# Substitutions in a nanobody against an anti-anti-sigma factor

The target was an anti-anti-sigma factor from Betaproteobacteria, possibly a single domain of it: MPVSEKTRDGGKVLCINGGMTIFEAVELREQLSAALTAAPERLAVDLSGVEEIDTAGTQLLIALKRQAAKEGKALEYCLHSAAVLGVIDLLNLAGALGDPVLVASAG

The starting nanobody, numbered sequentially along its chain, was: QVQLQESGGGLVQPGGSLRLSCAASGSTGGIAAMGWYRQDPGKGRELVALITSSGLIDYAGSVKGRFTISRDNAKNTVYLEMSSLKPEDTAVYYCNAGRFISDLHMVEFWGQGTQVTVSS

Co-folded model of the target and the binder:
């Protein structure tokens, strides 16, 4: 199942599992955009199950943050897979997406 | 392709410590992130910790403050220092790496897993 739900600290978290590529992008956009619109104030999305990501997937992550801002809602990417974190690092997106990650000292 | 080899698993009492290591070999160019997931039988695989080549780190909330991830980029090796271990940490721990196969297209590779058992 590409999108599933779990509970964390009493709140709903959507989990993306599998690919975030051009092949999944339309369905994922529809599902995640609808979930964001339906959320009253916030939505958490766990990206730790994303096993593959391309440009379309990256653009979707950015687009959902823009939609959340337009709707006055807080969207959090609360965990990341190696694939997703690697793309964020390559594109220097950690500040722009605003989600929690740590920087290793003197690495 | 990329081969990942874990070591350091074992049996430990609650409150104990273990250090996991994972070395990548083969086609290691383009590895951007490495880290660890864990899995109990019959459950899904859960993120533990990840670190990128530039030092971005992501920890699962359940291990933050108790586990420390680090990386030796020259050796393509990632380490997980596990302390204050709890029975809930019992799982197979899988090494994981994200590698670019082309510009902005990243896929993941997995090790075979190493068992960590926390039991009195």
């Amino acid at each position: 199942m590409p999108v599933s739900e779990k509970t964390r600290d009493g709140g709903k978290v959507l989990c993306i599992n599998g690919g975030m590529t051009i092949f999944e992008a339309v369905e994922l956009r529809e599902q995640l955009s609808a979930a964001l619109t339906a959320a009253p104030e916030r939505l958490a999305v766990d990206l730790s199950g994303v096993e593959e990501i391309d440009t379309a997937g990256t653009q979707l992550l950015i687009a959902l943050k823009r939609q959340a801002a337009k709707e006055g809602k807080a969207l959090e990417y609360c965990l990341h897979s190696a694939a997703v974190l690697g793309v964020i690092d390559l594109l220097n997106l950690a500040g722009a997406l605003g989600d929690p990650v740590l920087v290793a000292s003197a690495g | 392709q990329v081969q990942l080899q874990e070591s350091g698993g074992g049996l430990v009492q609650p409150g104990g410590s273990l250090r996991l290591s994972c070395a990548a070999s083969g086609s290691t160019g383009g590895i951007a992130a490495m880290g660890w997931y864990r899995q109990d039988p019959g459950k899904g695989r859960e993120l533990v910790a990840l670190i990128t080549s530039s030092g971005l780190i992501d920890y699962a909330g359940s291990v933050k403050g108790r586990f420390t991830i680090s990386r030796d980029n020259a050796k393509n090796t990632v380490y997980l220092e596990m302390s204050s271990l709890k029975p809930e940490d019992t799982a197979v721990y899988y090494c994981n790496a994200g590698r670019f196969i082309s510009d902005l297209h990243m896929v993941e590779f997995w090790g075979q897993g190493t068992q960590v058992t926390v039991s009195s």

All structures and binding outcomes here are predictions, with no measurements behind them.

## Thr52Lys and Ile57Tyr

This CDR2 variant was classed as strongly affinity-reducing in the prediction. Binder Thr52 had rested against target Leu85 and Asp89, hydrogen-bonding to the latter, while Ile57 only grazed the target. A long lysine may not fit where threonine did, but the variant could not be placed reliably, so the cause remained uncertain. The starting design stayed as the baseline, the best design so far.

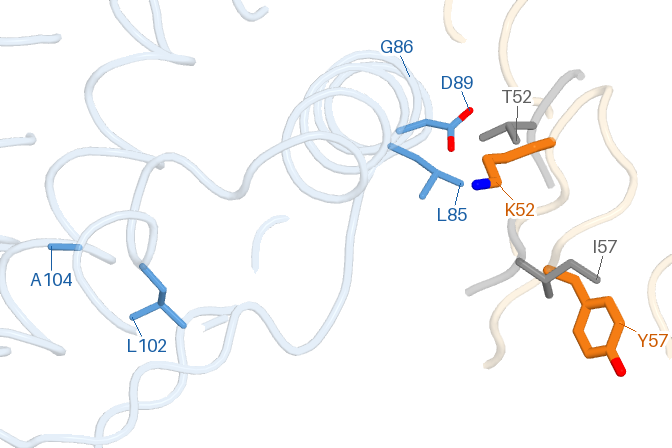
Thr52Lys and Ile57Tyr near target Leu85, Asp89 and Leu102, with old side chains gray, new ones orange and target residues blue. Dashes in these pictures mark polar contacts in a single prediction; some don't hold up in repeat predictions, and the text doesn't count them.

## Thr52Val and Gly98Pro

Scoring this pair suggested much poorer binding. Valine resembles threonine in shape but lacks the hydroxyl to bond with target Asp89. In CDR3, proline would constrain the backbone where Gly98 had skimmed target Ala82 and Ala83. No dependable pose emerged to test either explanation.

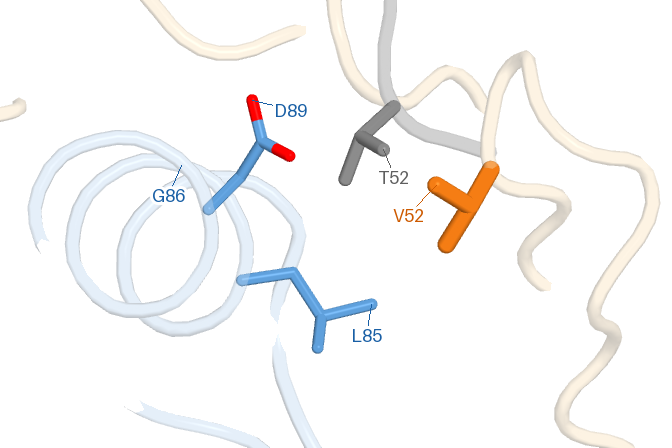
Thr52Val beside target Leu85, Gly86 and Asp89.

## Leu56Phe and Phe100Leu

Predicted affinity after these substitutions stayed close to the baseline's. In CDR2, Phe56 kept leucine's contact with target Asp89 and added Ala94, Val101 and Val103. In CDR3, the smaller Leu100 held target Leu90 but lost Val87. Gain and loss may have cancelled, and neither substitution was kept.

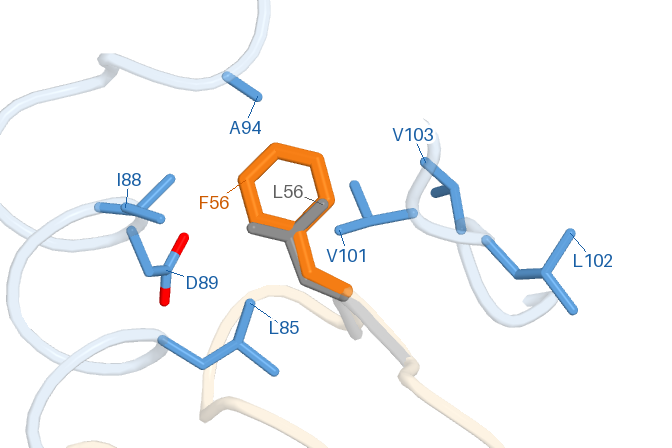
Leu56Phe among target Asp89, Ala94, Val101 and Val103.

## Leu50Phe and Phe100Leu

The prediction labelled this variant affinity-reducing. Phe50 in CDR2 retained target Ala82 but lost Ser81, and the binder's framework Leu47 came away from target Leu79. Leu100 again gave up target Val87. Since Phe100Leu had also appeared in a neutral pair, the bulky ring at 50 was a plausible, though unproven, cause.

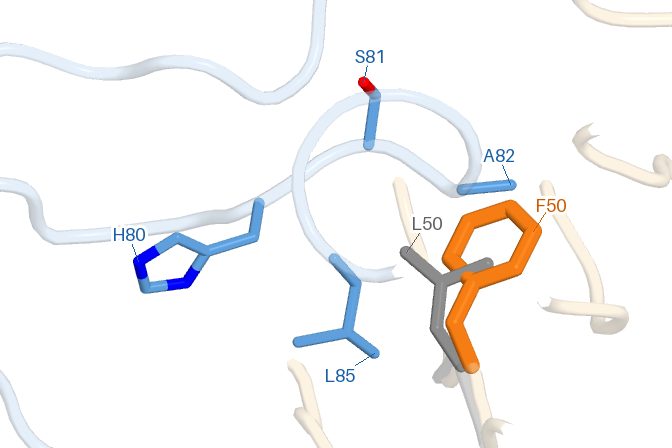
Leu50Phe near target Ser81, Ala82 and Leu85.

## Tyr59Val and Gly98Tyr

The calculation pointed to much weaker binding for this pair. Tyr59 in CDR2 had only brushed target Leu79 and Leu102, and Gly98 had made similarly slight contact. With no trustworthy pose, contacts could not explain the result, although there may be little room for a side chain at 98.

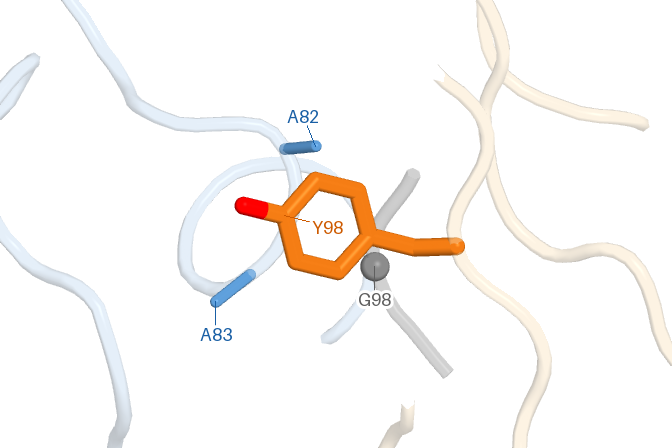
Gly98Tyr beside target Ala82 and Ala83.

## Ser53Lys and Glu108Ser

Relative to the baseline, predicted affinity increased. Position 53 in CDR2 remained at the fringe of target Asp89. In CDR3, Ser108 surrendered glutamate's hydrogen bonds to target Ser81, Ala82 and Ala83, but kept the backbone pairing with Glu51 and added a bond to that residue's backbone. The binder's framework Trp110 also gained packing and a hydrogen bond with target Glu51, and its Ser54 gained a backbone bond to target Asp89.

Removing a negative charge beside an acidic patch may have helped, though the substitutions were not separated. Both entered the baseline.

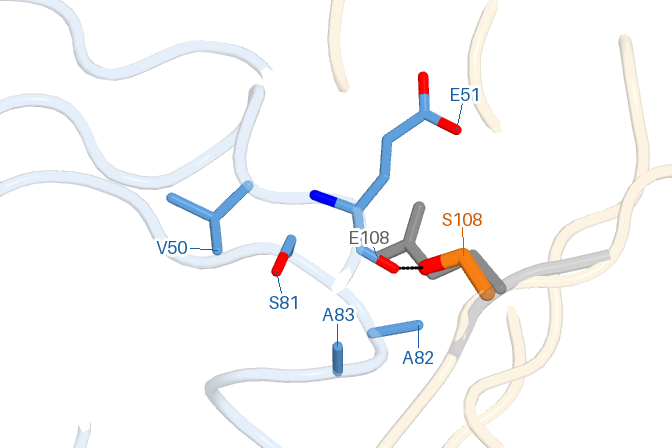
Glu108Ser near target Glu51, Ser81, Ala82 and Ala83.

## Ile57Phe and Leu104Lys

This variant was computed to be roughly affinity-neutral. In the new baseline, binder Ile57 paired its backbone with target Leu102 and lay against Leu102 and Ala104; Phe57 touched target Ser105 instead. In CDR3, Lys104 preserved leucine's contact with target Leu91, presumably through its hydrocarbon stem. The baseline was unchanged.

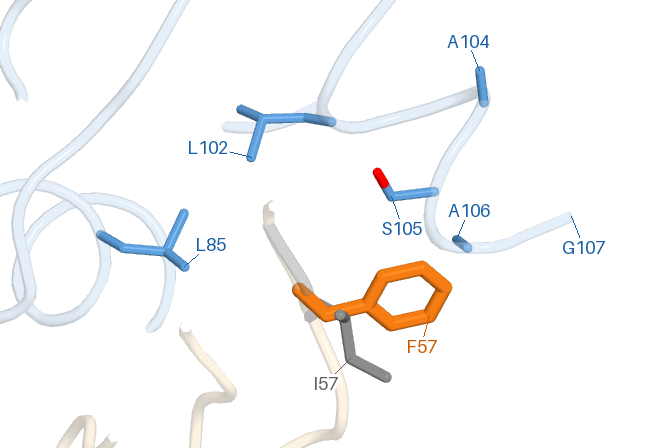
Ile57Phe near target Leu102, Ala104 and Ser105.

## Leu56Arg and Ser108Glu

Scoring these substitutions suggested poorer binding. Arg56 turned a packing contact with target Asp89 into a salt bridge. Glu108 recovered its former hydrogen bonds, but binder Trp110 lost its hold on target Glu51. Restoring the negative charge may have cost more than those bonds and the salt bridge supplied.

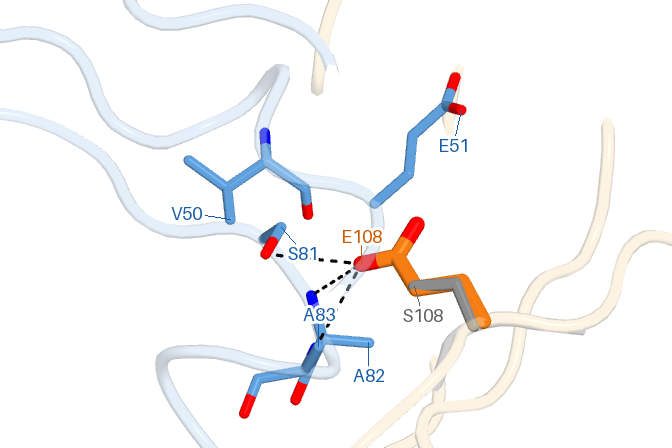
Ser108Glu near target Glu51, Ser81, Ala82 and Ala83.

## Leu56Trp and Asp58Arg

Modelled affinity fell far below the baseline's with this CDR2 pair. Binder Asp58 had packed against target Leu79 and hydrogen-bonded to His80. In the variant, Arg58 formed a salt bridge with target Glu5, while Trp56 left Asp89 for target Met1, Val3 and Gln31. The loop had moved to another surface, suggesting that the added bulk or reversed charge did not suit the original site.

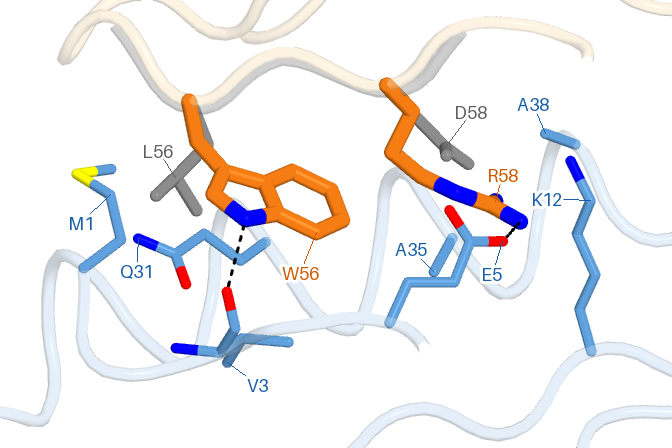
Leu56Trp and Asp58Arg near target Met1, Val3, Glu5 and Gln31, with the old binder laid onto the new pose.

## Ser54Leu and Gly98Glu

This variant's predicted class was strongly affinity-reducing. Ser54 in CDR2 had hydrogen-bonded to target Asp89 through both backbone and side chain, and leucine cannot supply the second bond. Glu98 added bulk and charge where glycine had neither. No reliable pose was found, so both remained suspects.

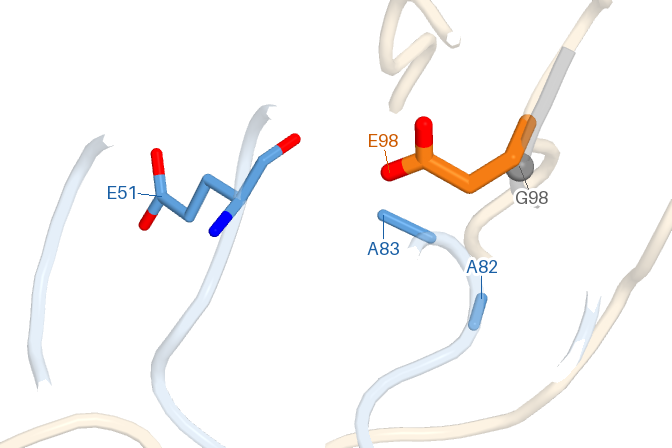
Gly98Glu near target Glu51, Ala82 and Ala83.

## Gly55Asn and Ile57Leu

Scoring this CDR2 pair suggested essentially unchanged binding. Asn55 retained the backbone bond to target Ala104 and added packing there, while Leu57 kept its bond to target Leu102 but lost contact with Ala104. Backbone pairing can survive a change of side chain, which may explain the tolerance. Neither substitution was retained.

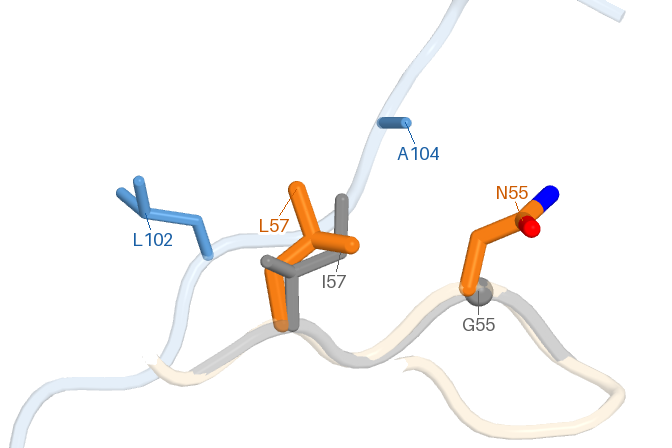
Gly55Asn and Ile57Leu beside target Leu102 and Ala104.

## Ser54Pro and Leu56Asp

Against the baseline, predicted affinity decreased sharply. Pro54, with neither a hydroxyl nor a backbone NH, lost both hydrogen bonds to target Asp89 and merely rested against it. Asp56 put a negative charge beside the same carboxylate. Lost donors and repulsion probably acted together.

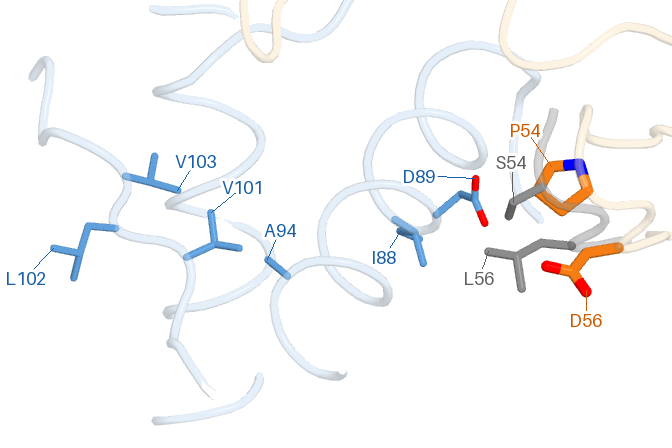
Ser54Pro and Leu56Asp near target Asp89, Ala94 and Val101.

## Leu50Val and Leu56Arg

The prediction classed this variant as affinity-enhancing. The smaller Val50 kept target Ala82 and exchanged Ser81 for the hydrophobic Leu85. Arg56 formed salt bridges with target Asp89 and Asp99 and packed against Ala94 and Leu102. The backbone bonds of binder residues 55 and 57 shifted to target Val103 and Val101.

Arginine suits these acidic neighbours, but it had scored worse alongside Ser108Glu, so any benefit evidently depended on context. Both substitutions joined the baseline.

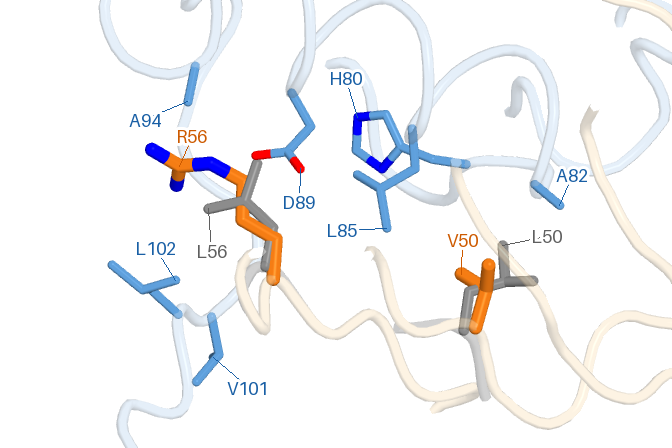
Leu50Val and Leu56Arg near target Ala82, Leu85, Asp89 and Ala94.

## Ile57Phe and Asp103Leu

Scoring this pair suggested better binding. Phe57 lost isoleucine's backbone bond to target Val101 and its packing with Val103, keeping only glancing contacts. In CDR3, Asp103 had grazed target Thr55, whereas Leu103 made no lasting contact. Binder Arg56 also lost its bridge to target Asp99.

The contacts did not explain the gain. Shedding a negative charge near an acidic target was one possibility, particularly as Ile57Phe had earlier belonged to a neutral pair. Both were carried forward.

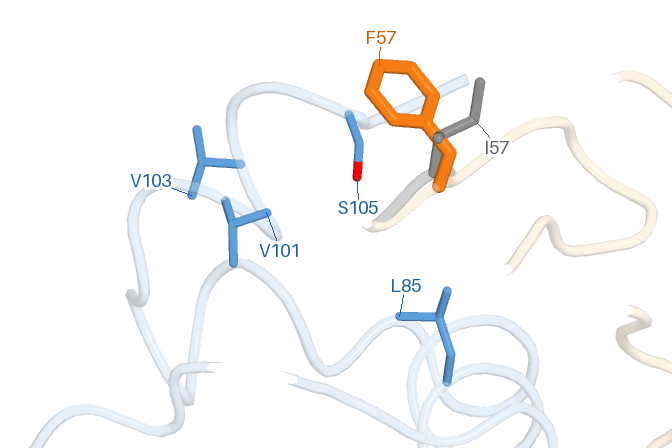
Ile57Phe near target Leu85, Val101 and Val103.

## Leu103Ile and Leu104Asp

With the updated baseline as reference, predicted affinity declined. Ile103 only brushed target Leu90 and Leu91. Asp104 still touched target Leu91, but replaced leucine's backbone-to-backbone bond with target Thr55 by a different hydrogen bond. Because lysine had been tolerated here, the short, acidic side chain was a likelier problem than charge as such.

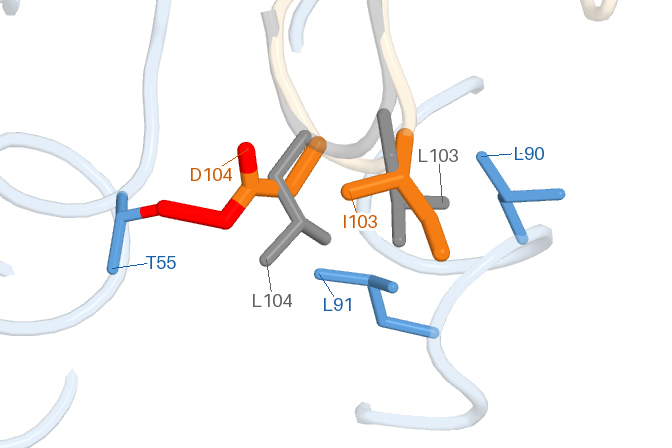
Leu103Ile and Leu104Asp near target Thr55, Leu90 and Leu91.

## Arg56Ile and Ser108Lys

This variant was computed to be strongly affinity-reducing. Ile56 touched target Leu85 and Asp89 but could not maintain arginine's salt bridge. Lys108 kept the backbone pairing with target Glu51 and reached Ala83, but lost serine's extra hydrogen bond. A positive charge at 108 did not offset these losses, hinting that small size mattered there too.

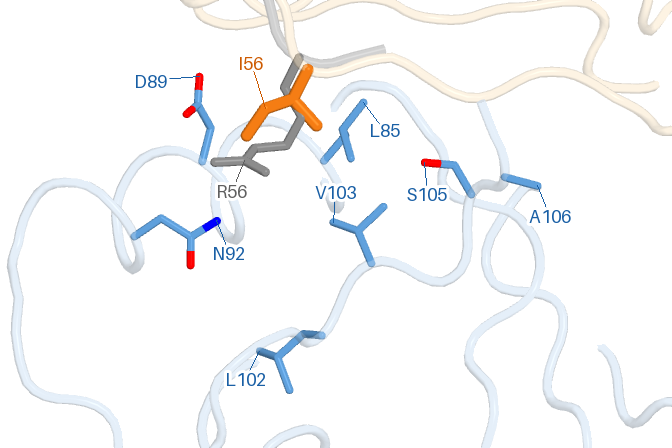
Arg56Ile near target Leu85 and Asp89.

## Val107Asp and Ser108Glu

Scoring this CDR3 pair suggested much poorer binding. Asp107 lay against target Glu52, as valine had, and Glu108 regained its bonds to target Ser81, Ala82 and Ala83. Two added carboxylates now faced target Glu51 and Glu52, so repulsion probably outweighed the extra hydrogen bonds.

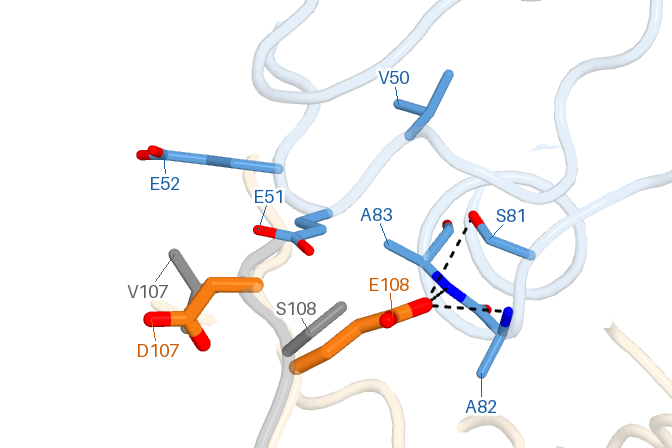
Val107Asp and Ser108Glu near target Glu51, Glu52 and Ser81.

## The resulting design

The best design overall carried Leu50Val, Ser53Lys, Leu56Arg, Ile57Phe, Asp103Leu and Glu108Ser. It was predicted to bind far better than the start, with a confidently modelled interface.

Its sequence was: QVQLQESGGGLVQPGGSLRLSCAASGSTGGIAAMGWYRQDPGKGRELVAVITKSGRFDYAGSVKGRFTISRDNAKNTVYLEMSSLKPEDTAVYYCNAGRFISLLHMVSFWGQGTQVTVSS

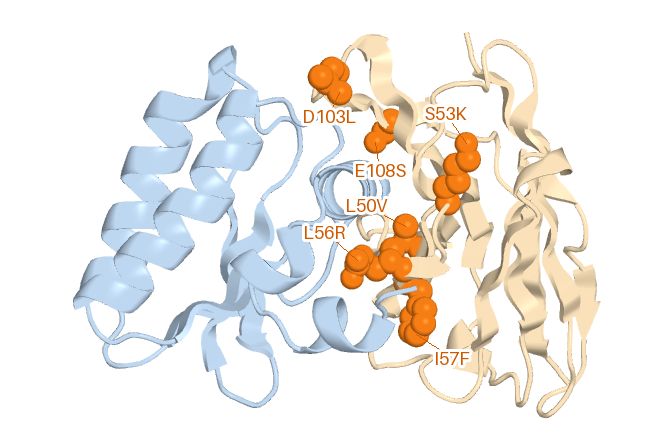
The final complex, with the target pale blue, the binder pale orange and side chains that differ from the start as orange spheres.

## What the predictions favor against this target

In CDR2, the predictions favored small hydrogen-bond donors at 52 and 54 and arginine at 56, all directed at target Asp89. They also favored a compact hydrophobic residue at 50 against target Ala82 and Leu85, and keeping Asp58 bonded to target His80. Binder positions 55 and 57 were more permissive.

In CDR3, binder residues 104, 106 and 108 paired their backbones with target Thr55, Ile53 and Glu51. The preferred design placed nonpolar Phe100, Leu104 and Met106 against the target helix spanning Ala83 to Leu91, His105 and Val107 against target Glu52, and a small, neutral serine at 108 with Trp110 beside target Glu51.

The predictions argued against acidic residues at binder positions 56, 104, 107 and 108, a bulky ring at 50, and replacing Gly98 or the hydroxyls at 52 and 54. Because substitutions always came in pairs, these preferences remain inferences, but matching the target's charge appeared to matter more than adding hydrogen bonds.